A protein surface that mixes exposed aromatic rings, small hydrophobic side chains and acidic loops poses a chemical problem: a binder must cover the nonpolar parts without stripping water from polar groups that it cannot pair. Our target, a GerMN domain-containing protein from Actinomycetes, offers such a surface, and our binder is a nanobody.

The target sequence: MAATAALAGCGISDAGPRNAGAPAVGGLNREGSELVRVYFLTPDGPWPATRPAPPGAGPQQALDALLGGPTAQERARGLDTALPAGSRVGVQTSAGTVDLRLPWTVAELAGAAVSQLVCTAAAAPGIPGGKPPVDVVVRVHEAGFEGSPWEVGCDETGTVVPRGHAPSG

The starting nanobody: QVQLVETGGGLVQAGGSLRLSCATSGFTSNIFISGWYRQAPGKERELVASITSDGSTRYADSVKGRFTISRDNAKNTISLEMNSLKPDDTAVYYCNIIQLNDRKNRNWGQGTQVTVSS

Folding the sequences together gives this model.
Amino acid sequence: MAATAALAGCGISDAGPRNAGAPAVGGLNREGSELVRVYFLTPDGPWPATRPAPPGAGPQQALDALLGGPTAQERARGLDTALPAGSRVGVQTSAGTVDLRLPWTVAELAGAAVSQLVCTAAAAPGIPGGKPPVDVVVRVHEAGFEGSPWEVGCDETGTVVPRGHAPSG
Amino acid sequence: QVQLVETGGGLVQAGGSLRLSCATSGFTSNIFISGWYRQAPGKERELVASITSDGSTRYADSVKGRFTISRDNAKNTISLEMNSLKPDDTAVYYCNIIQLNDRKNRNWGQGTQVTVSS
Repeated sequence: MAATAALAGCGISDAGPRNAGAPAVGGLNREGSELVRVYFLTPDGPWPATRPAPPGAGPQQALDALLGGPTAQERARGLDTALPAGSRVGVQTSAGTVDLRLPWTVAELAGAAVSQLVCTAAAAPGIPGGKPPVDVVVRVHEAGFEGSPWEVGCDETGTVVPRGHAPSG
Repeated sequence: QVQLVETGGGLVQAGGSLRLSCATSGFTSNIFISGWYRQAPGKERELVASITSDGSTRYADSVKGRFTISRDNAKNTISLEMNSLKPDDTAVYYCNIIQLNDRKNRNWGQGTQVTVSS
């Protein structure tokens, strides 16, 4: 019920089923039993699905989960994806920044698929620098493009916004 | 739906200039990214230049300093000014746009042929 309040644009808020994991007590990394947010689509727009993550899961694991598509349970709840099947995105990080290396140009993707990639990357665990998702810069490197990556972010509503003059880390 | 019409191509000698124009219409929300792409015979389509809604631009290294992308929101046009053209710039040039609410890929238009003779 509270999960249907859909704080989807407000960072780490929604809960899927939760396991009774070990508590994070006394100096444990908050990511040790953390949830990963993977942006799928509802009829009303992007919506972050929450999944348990093993300790040490990072941005590559979040993007791999995204490209694997919704689980059967997530599809039964109406979640879908616009991303092509059978592809993998390369992921590298630096302080406050995620570099995505796509096997496509963005023109080959639906705009909603671009939103899924960017917002999942921005919300990924394990990005150095400890920035909240709204402050993460996502650099999108398109297939075959020998130039500057596209620099974007994901705002608190789940909308992709430009970051074209953000300082390089 | 969104309609894209590319014009301004032609035959030009190496070192010459062309200005391509892309008329856009039929979009349901603000265009987030506009871009020019090209496809030479036997090659895959590649991004040449793009411009985001805030005016930031990106260029392929092979065209940086020679090509300029711009957008005129009042006229709903995207332009590519091409200077110091080389035979390697010979291709069909296409424009495209991205609206982040779209769930389906766009079909490409016919494009406009640019041929640079040596």

All structures here are computed, and the effect of each mutation is inferred from that modelling rather than measured. Numbering runs sequentially along each chain, without an antibody scheme. Mutations are always in the binder, and each candidate is compared with the parent, the best design so far.

We begin with I to W at position 98, in CDR3, where isoleucine rests against V106 in a target helix. As a result of this mutation, predicted affinity decreases sharply. No reliable binding pose emerges, probably because the indole ring needs more room than is available, and the parent stays.

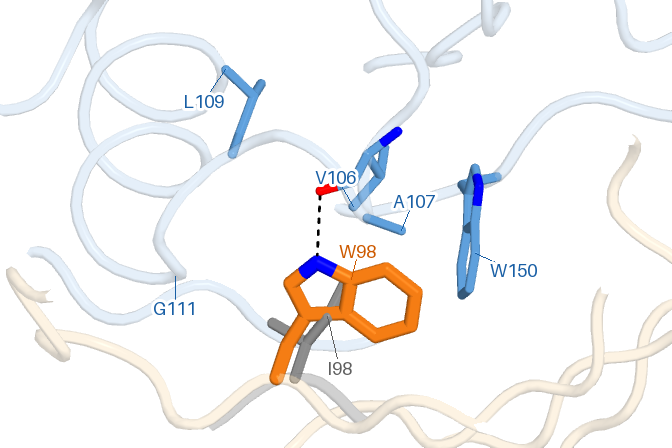
I to W at position 98 near target V106, A107 and W150, with the old side chain gray, the new one orange and target residues blue. Here and below, any dashes link polar atoms that lie close in one sampled model; the text follows the consensus of the predictions, so the two can differ.

Next comes F to Y at position 32, in CDR1, where phenylalanine lies across target W150, V152, V160, V161 and P162. If it is applied, predicted binding goes down steeply. Tyrosine keeps W150, V160 and P162, while binder R103 gains a salt bridge to target D80. The hydroxyl may be costly to bury on this nonpolar patch.

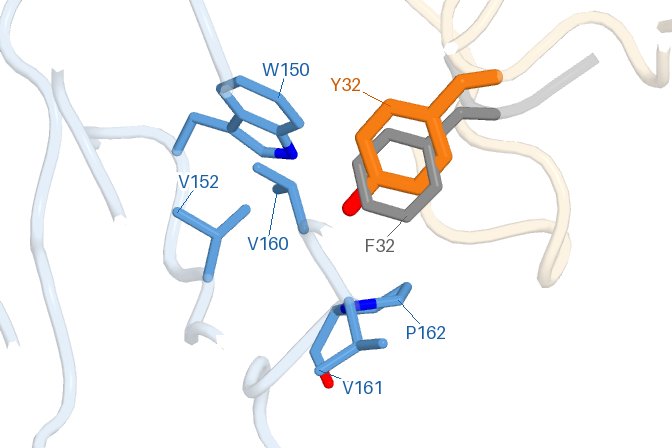
F to Y at position 32, with target W150, V160 and P162.

Consider D to N at position 54, a CDR2 residue that leans on target P162. In this variant, the modelled interaction is greatly weakened, and the binder finds no dependable pose. Since the shapes are so similar, charge or hydrogen bonding may matter, but a proline contact does not explain the loss.

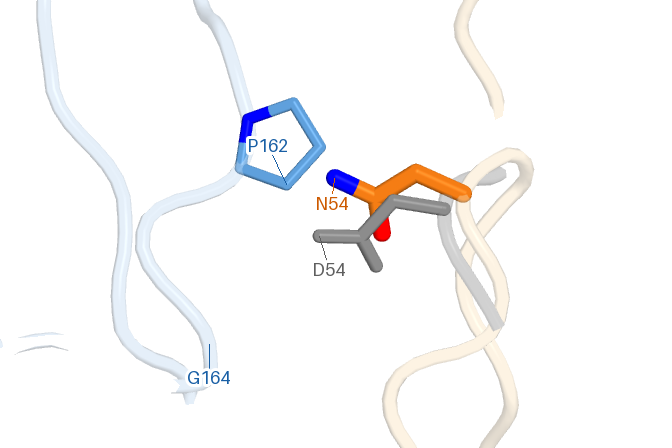
D to N at position 54, overlaid on the parent's pose near target P162 and G164.

The mutation T to A at position 52 alters a CDR2 residue with no consistent target contact. Here predicted binding stays about level. The alanine and binder S50 meet target W150 as binder F32 leaves it, and binder S56 and R106 reach target H165 and A107, respectively. These changes seem to balance, and the parent is retained.

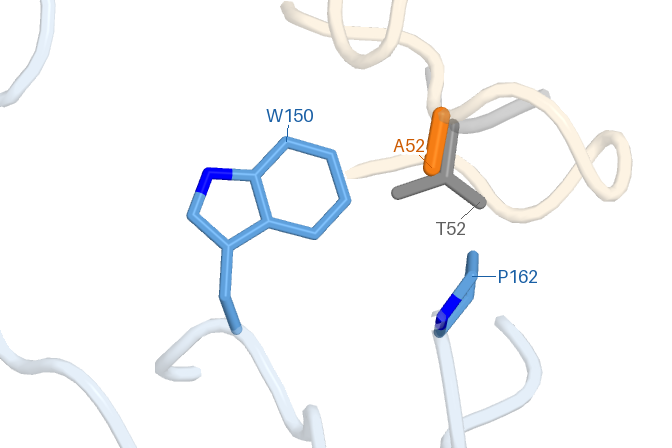
T to A at position 52, with target W150 and P162.

Now take Y to N at position 59, in CDR2, where tyrosine only grazes target F145 and G147. The binder's computed hold is weaker. Asparagine grazes the same residues, so the contacts offer no explanation; perhaps the ring supports the nanobody's own structure.

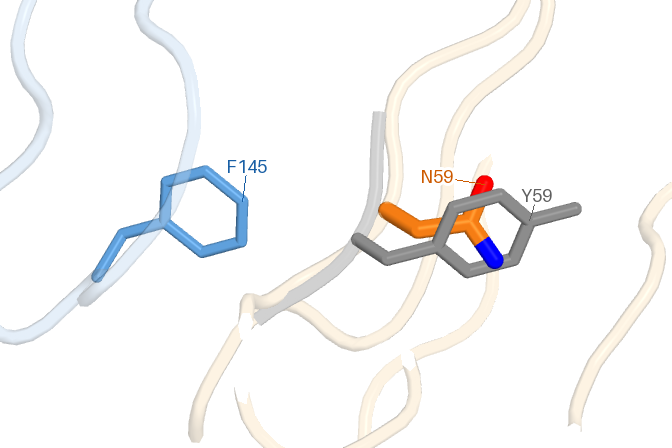
Y to N at position 59, beside target F145.

Next door is R to M at position 58. This arginine forms a salt bridge with target E142, lies against F145 and W150, and hydrogen-bonds to the backbone of S148. As a result of the mutation, expected affinity falls greatly, and no convincing pose remains. Methionine can imitate arginine's nonpolar stem, but the charged, hydrogen-bonding tip is apparently needed too.

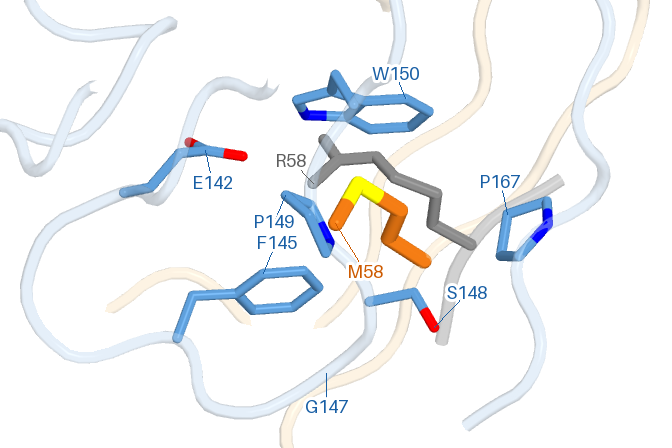
R to M at position 58, with target E142, F145, S148 and W150.

The next candidate pairs F to V at position 32 with S to Y at position 53. The phenylalanine covers the patch around target W150, while the serine just brushes target P162. If both are applied, predicted binding goes down. Valine makes no lasting contact, although the tyrosine meets P162 and hydrogen-bonds to the target backbone at V160, and binder R103 again pairs with target D80. Valine may be too short, but the two effects cannot be separated.

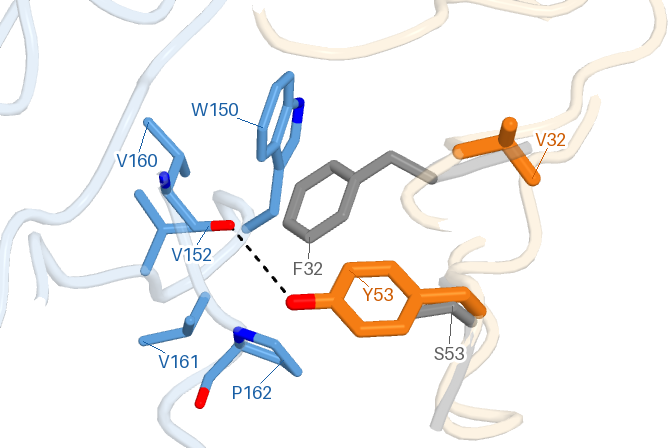
F to V at position 32 and S to Y at position 53, with target W150, V160 and P162.

Another option on that patch, stretching from target W150 to P162, is F to L at position 32. In this variant, the modelled interaction is strengthened, and it becomes the parent. Leucine touches W150 and V160, and binder L100 gains target T159. The bridge from binder R103 to target D80 appears too, but it also accompanied two losses. A flexible, medium-sized hydrophobic group probably fits better, even while touching less.

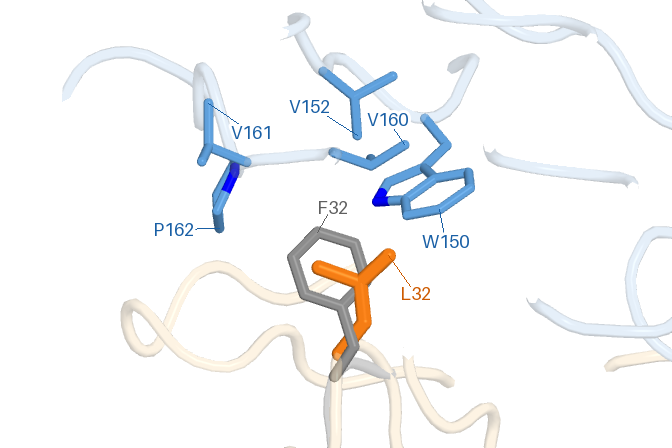
F to L at position 32, with target W150, V152 and V160.

We now combine R to W at position 58 with D to G at position 102. The arginine engages target E142, F145 and S148 through W150; the aspartate, in CDR3, makes backbone hydrogen bonds with target G111 and A112. Predicted binding drops a long way, leaving no trustworthy pose. Tryptophan cannot supply the salt bridge, and glycine may loosen the loop; either could be responsible.

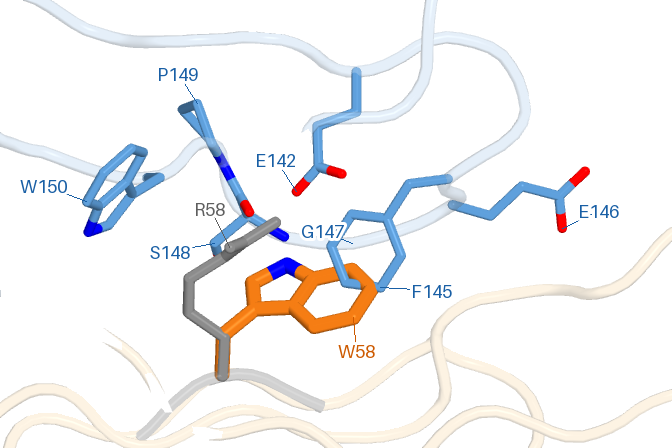
R to W at position 58, overlaid on the parent's pose near target E142, F145 and W150.

With I to V at position 98, we shorten the side chain touching target V106 by one carbon. The binder's computed hold is stronger, and valine is carried forward. It still meets V106, while binder N101 now reaches target P46. Together with the tryptophan result, this suggests a tight space in which less bulk lets CDR3 settle.

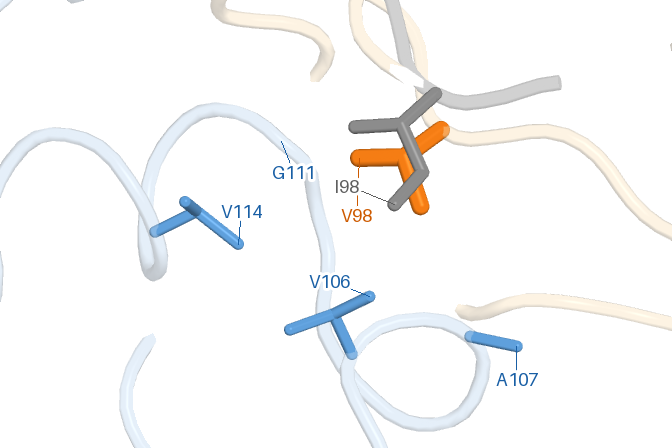
I to V at position 98, with target V106, A107 and V114.

Further along CDR3 come N to P at position 105 and R to L at position 106. In this parent the asparagine has no stable contact, while the arginine touches target A107 and hydrogen-bonds to the backbone of target L109. As a result of the pair, predicted affinity increases, and both enter the parent. Proline sits against target E108, L109 and A110, whereas leucine has no regular partner. Binder L100 gains a backbone hydrogen bond with target A112, and binder N101 loses target P46 and S115. Proline may stiffen the loop usefully, though neither mutation is tested alone.

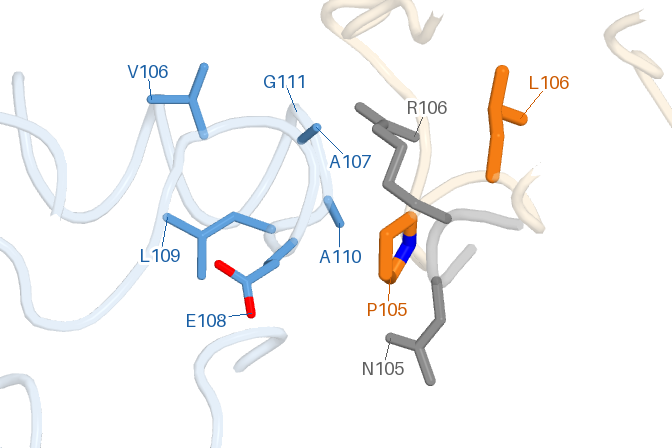
N to P at position 105 and R to L at position 106, with target A107 through A110.

Then we try Y to G at position 59 with P to N at position 105. The tyrosine skims target F145 through G147, and the proline covers target E108 through A110. If both are applied, expected binding goes far down. Glycine skims the same residues, but asparagine keeps only L109. Binder L32 gains target P162, while binder Y37 loses target T105 and binder L100 loses its bond to target A112. Replacing Y59 was already unfavorable, so this does not isolate proline's value.

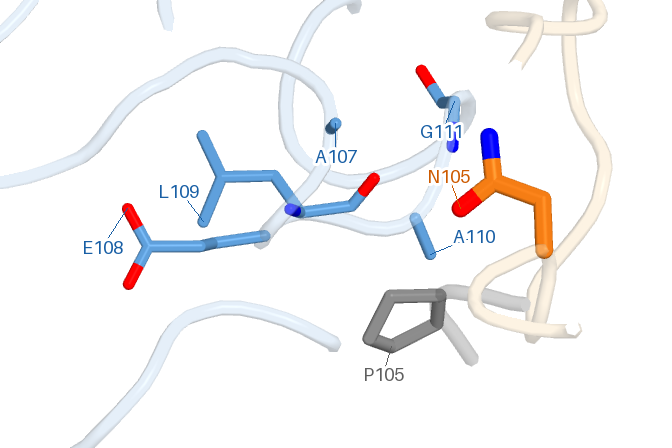
P to N at position 105, with target E108, L109 and A110.

The mutation R to T at position 103 removes a CDR3 arginine that touches target L41 and hydrogen-bonds to the backbone of target T42. In this variant, the modelled interaction is roughly preserved, and the parent stands. Threonine makes only glancing contact with target A82, A110 and A112, so the arginine's contacts seem to contribute little.

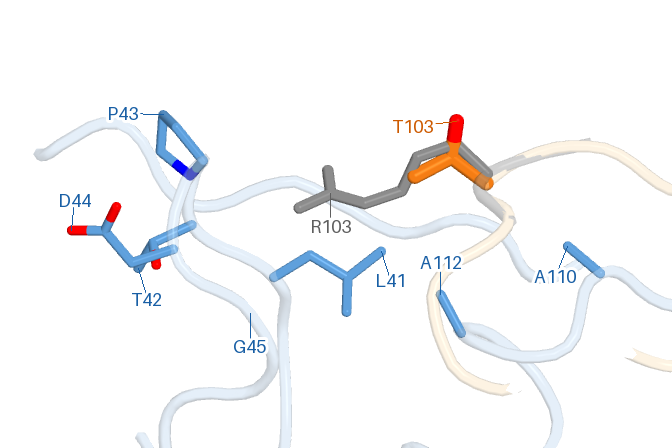
R to T at position 103, with target L41, T42 and A112.

Consider L to Y at position 32, where leucine now rests on target W150 alone. Predicted binding goes down markedly. Tyrosine touches W150 and V160, but binder L100 loses target T159. As before, a bulky ring with a polar tip seems ill suited to this patch.

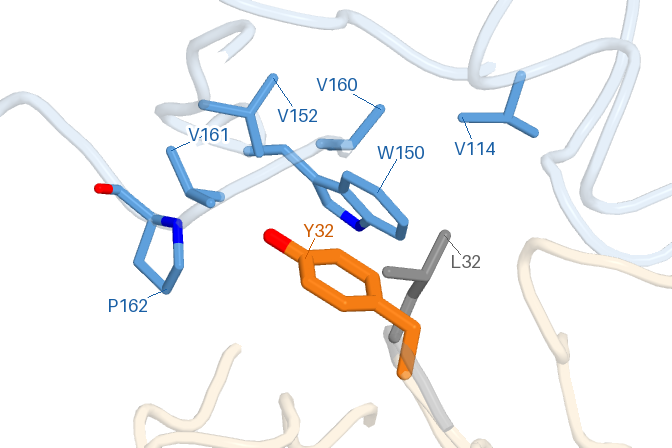
L to Y at position 32, with target W150, V160 and P162.

Next is V to D at position 98, again at the contact with target V106. The binder's computed hold is much weaker. Aspartate merely brushes V106 and nearby target residues, including L109 and V114. Small size is evidently insufficient: a carboxylate here probably gives up water without finding a partner.

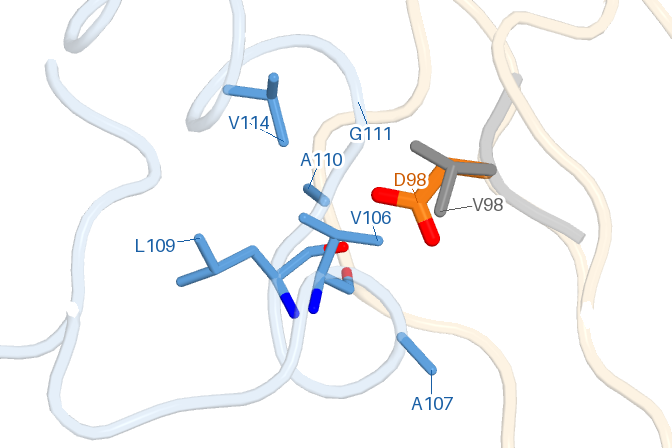
V to D at position 98, with target V106, L109 and V114.

The same side chain is introduced by L to D at position 100, where leucine touches target T159 and shares a backbone hydrogen bond with target A112. As a result, predicted affinity more or less holds, and the parent is kept. Aspartate lightly touches target S115 and T159. These polar neighbors, perhaps with access to water, may make the charge tolerable.

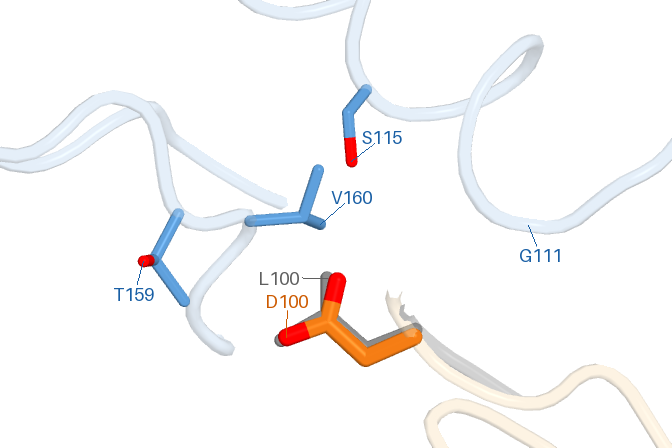
L to D at position 100, with target S115, T159 and V160.

Now pair L to Y at position 32 with K to Y at position 104, in CDR3. The leucine sits on target W150, and the lysine hardly reaches target A110. If both are applied, predicted binding falls steeply. Y32 spreads over target W150, V152, V160 and P162, Y104 remains marginal, and binder L100 again loses target T159. Y32 is the likely cause, since it does similar harm alone.

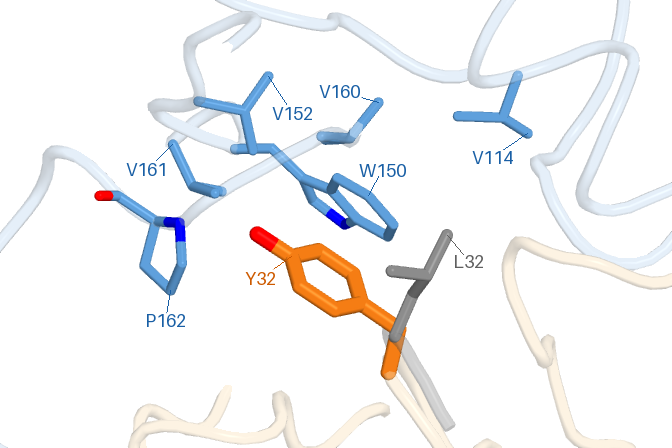
L to Y at position 32, with target W150, V152, V160 and P162.

The best design therefore carries F to L at position 32, I to V at 98, N to P at 105 and R to L at 106. It is predicted to bind far better than the start, with a confidently modelled interface.

Its sequence: QVQLVETGGGLVQAGGSLRLSCATSGFTSNILISGWYRQAPGKERELVASITSDGSTRYADSVKGRFTISRDNAKNTISLEMNSLKPDDTAVYYCNIVQLNDRKPLNWGQGTQVTVSS

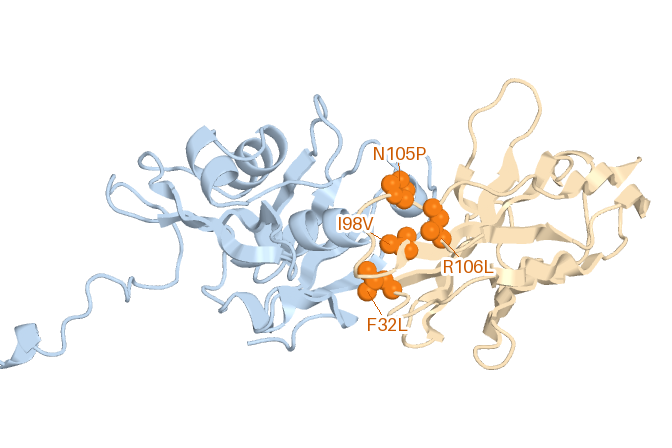
The final complex, with the target pale blue, the binder pale orange and the side chains that differ from the start as orange spheres.

What does this target want? Around its W150, the predictions favor a medium-sized hydrophobic residue at binder position 32, ideally leucine, and disfavor tyrosine. They favor arginine at binder position 58, which serves target E142, F145, W150 and the S148 backbone at once. Binder D54 and Y59 are also best kept, although their contacts do not reveal why.

Against target V106, the predictions favor a small nonpolar side chain at binder position 98, avoiding both bulk and negative charge. The rest of CDR3 does best in the models with P105 and L106 together, and with backbone hydrogen bonds to target G111 and A112. Binder positions 52, 100 and 103 each tolerate the one substitution tried. Throughout, a side chain's fit is a better guide to predicted binding than how many neighbors it touches.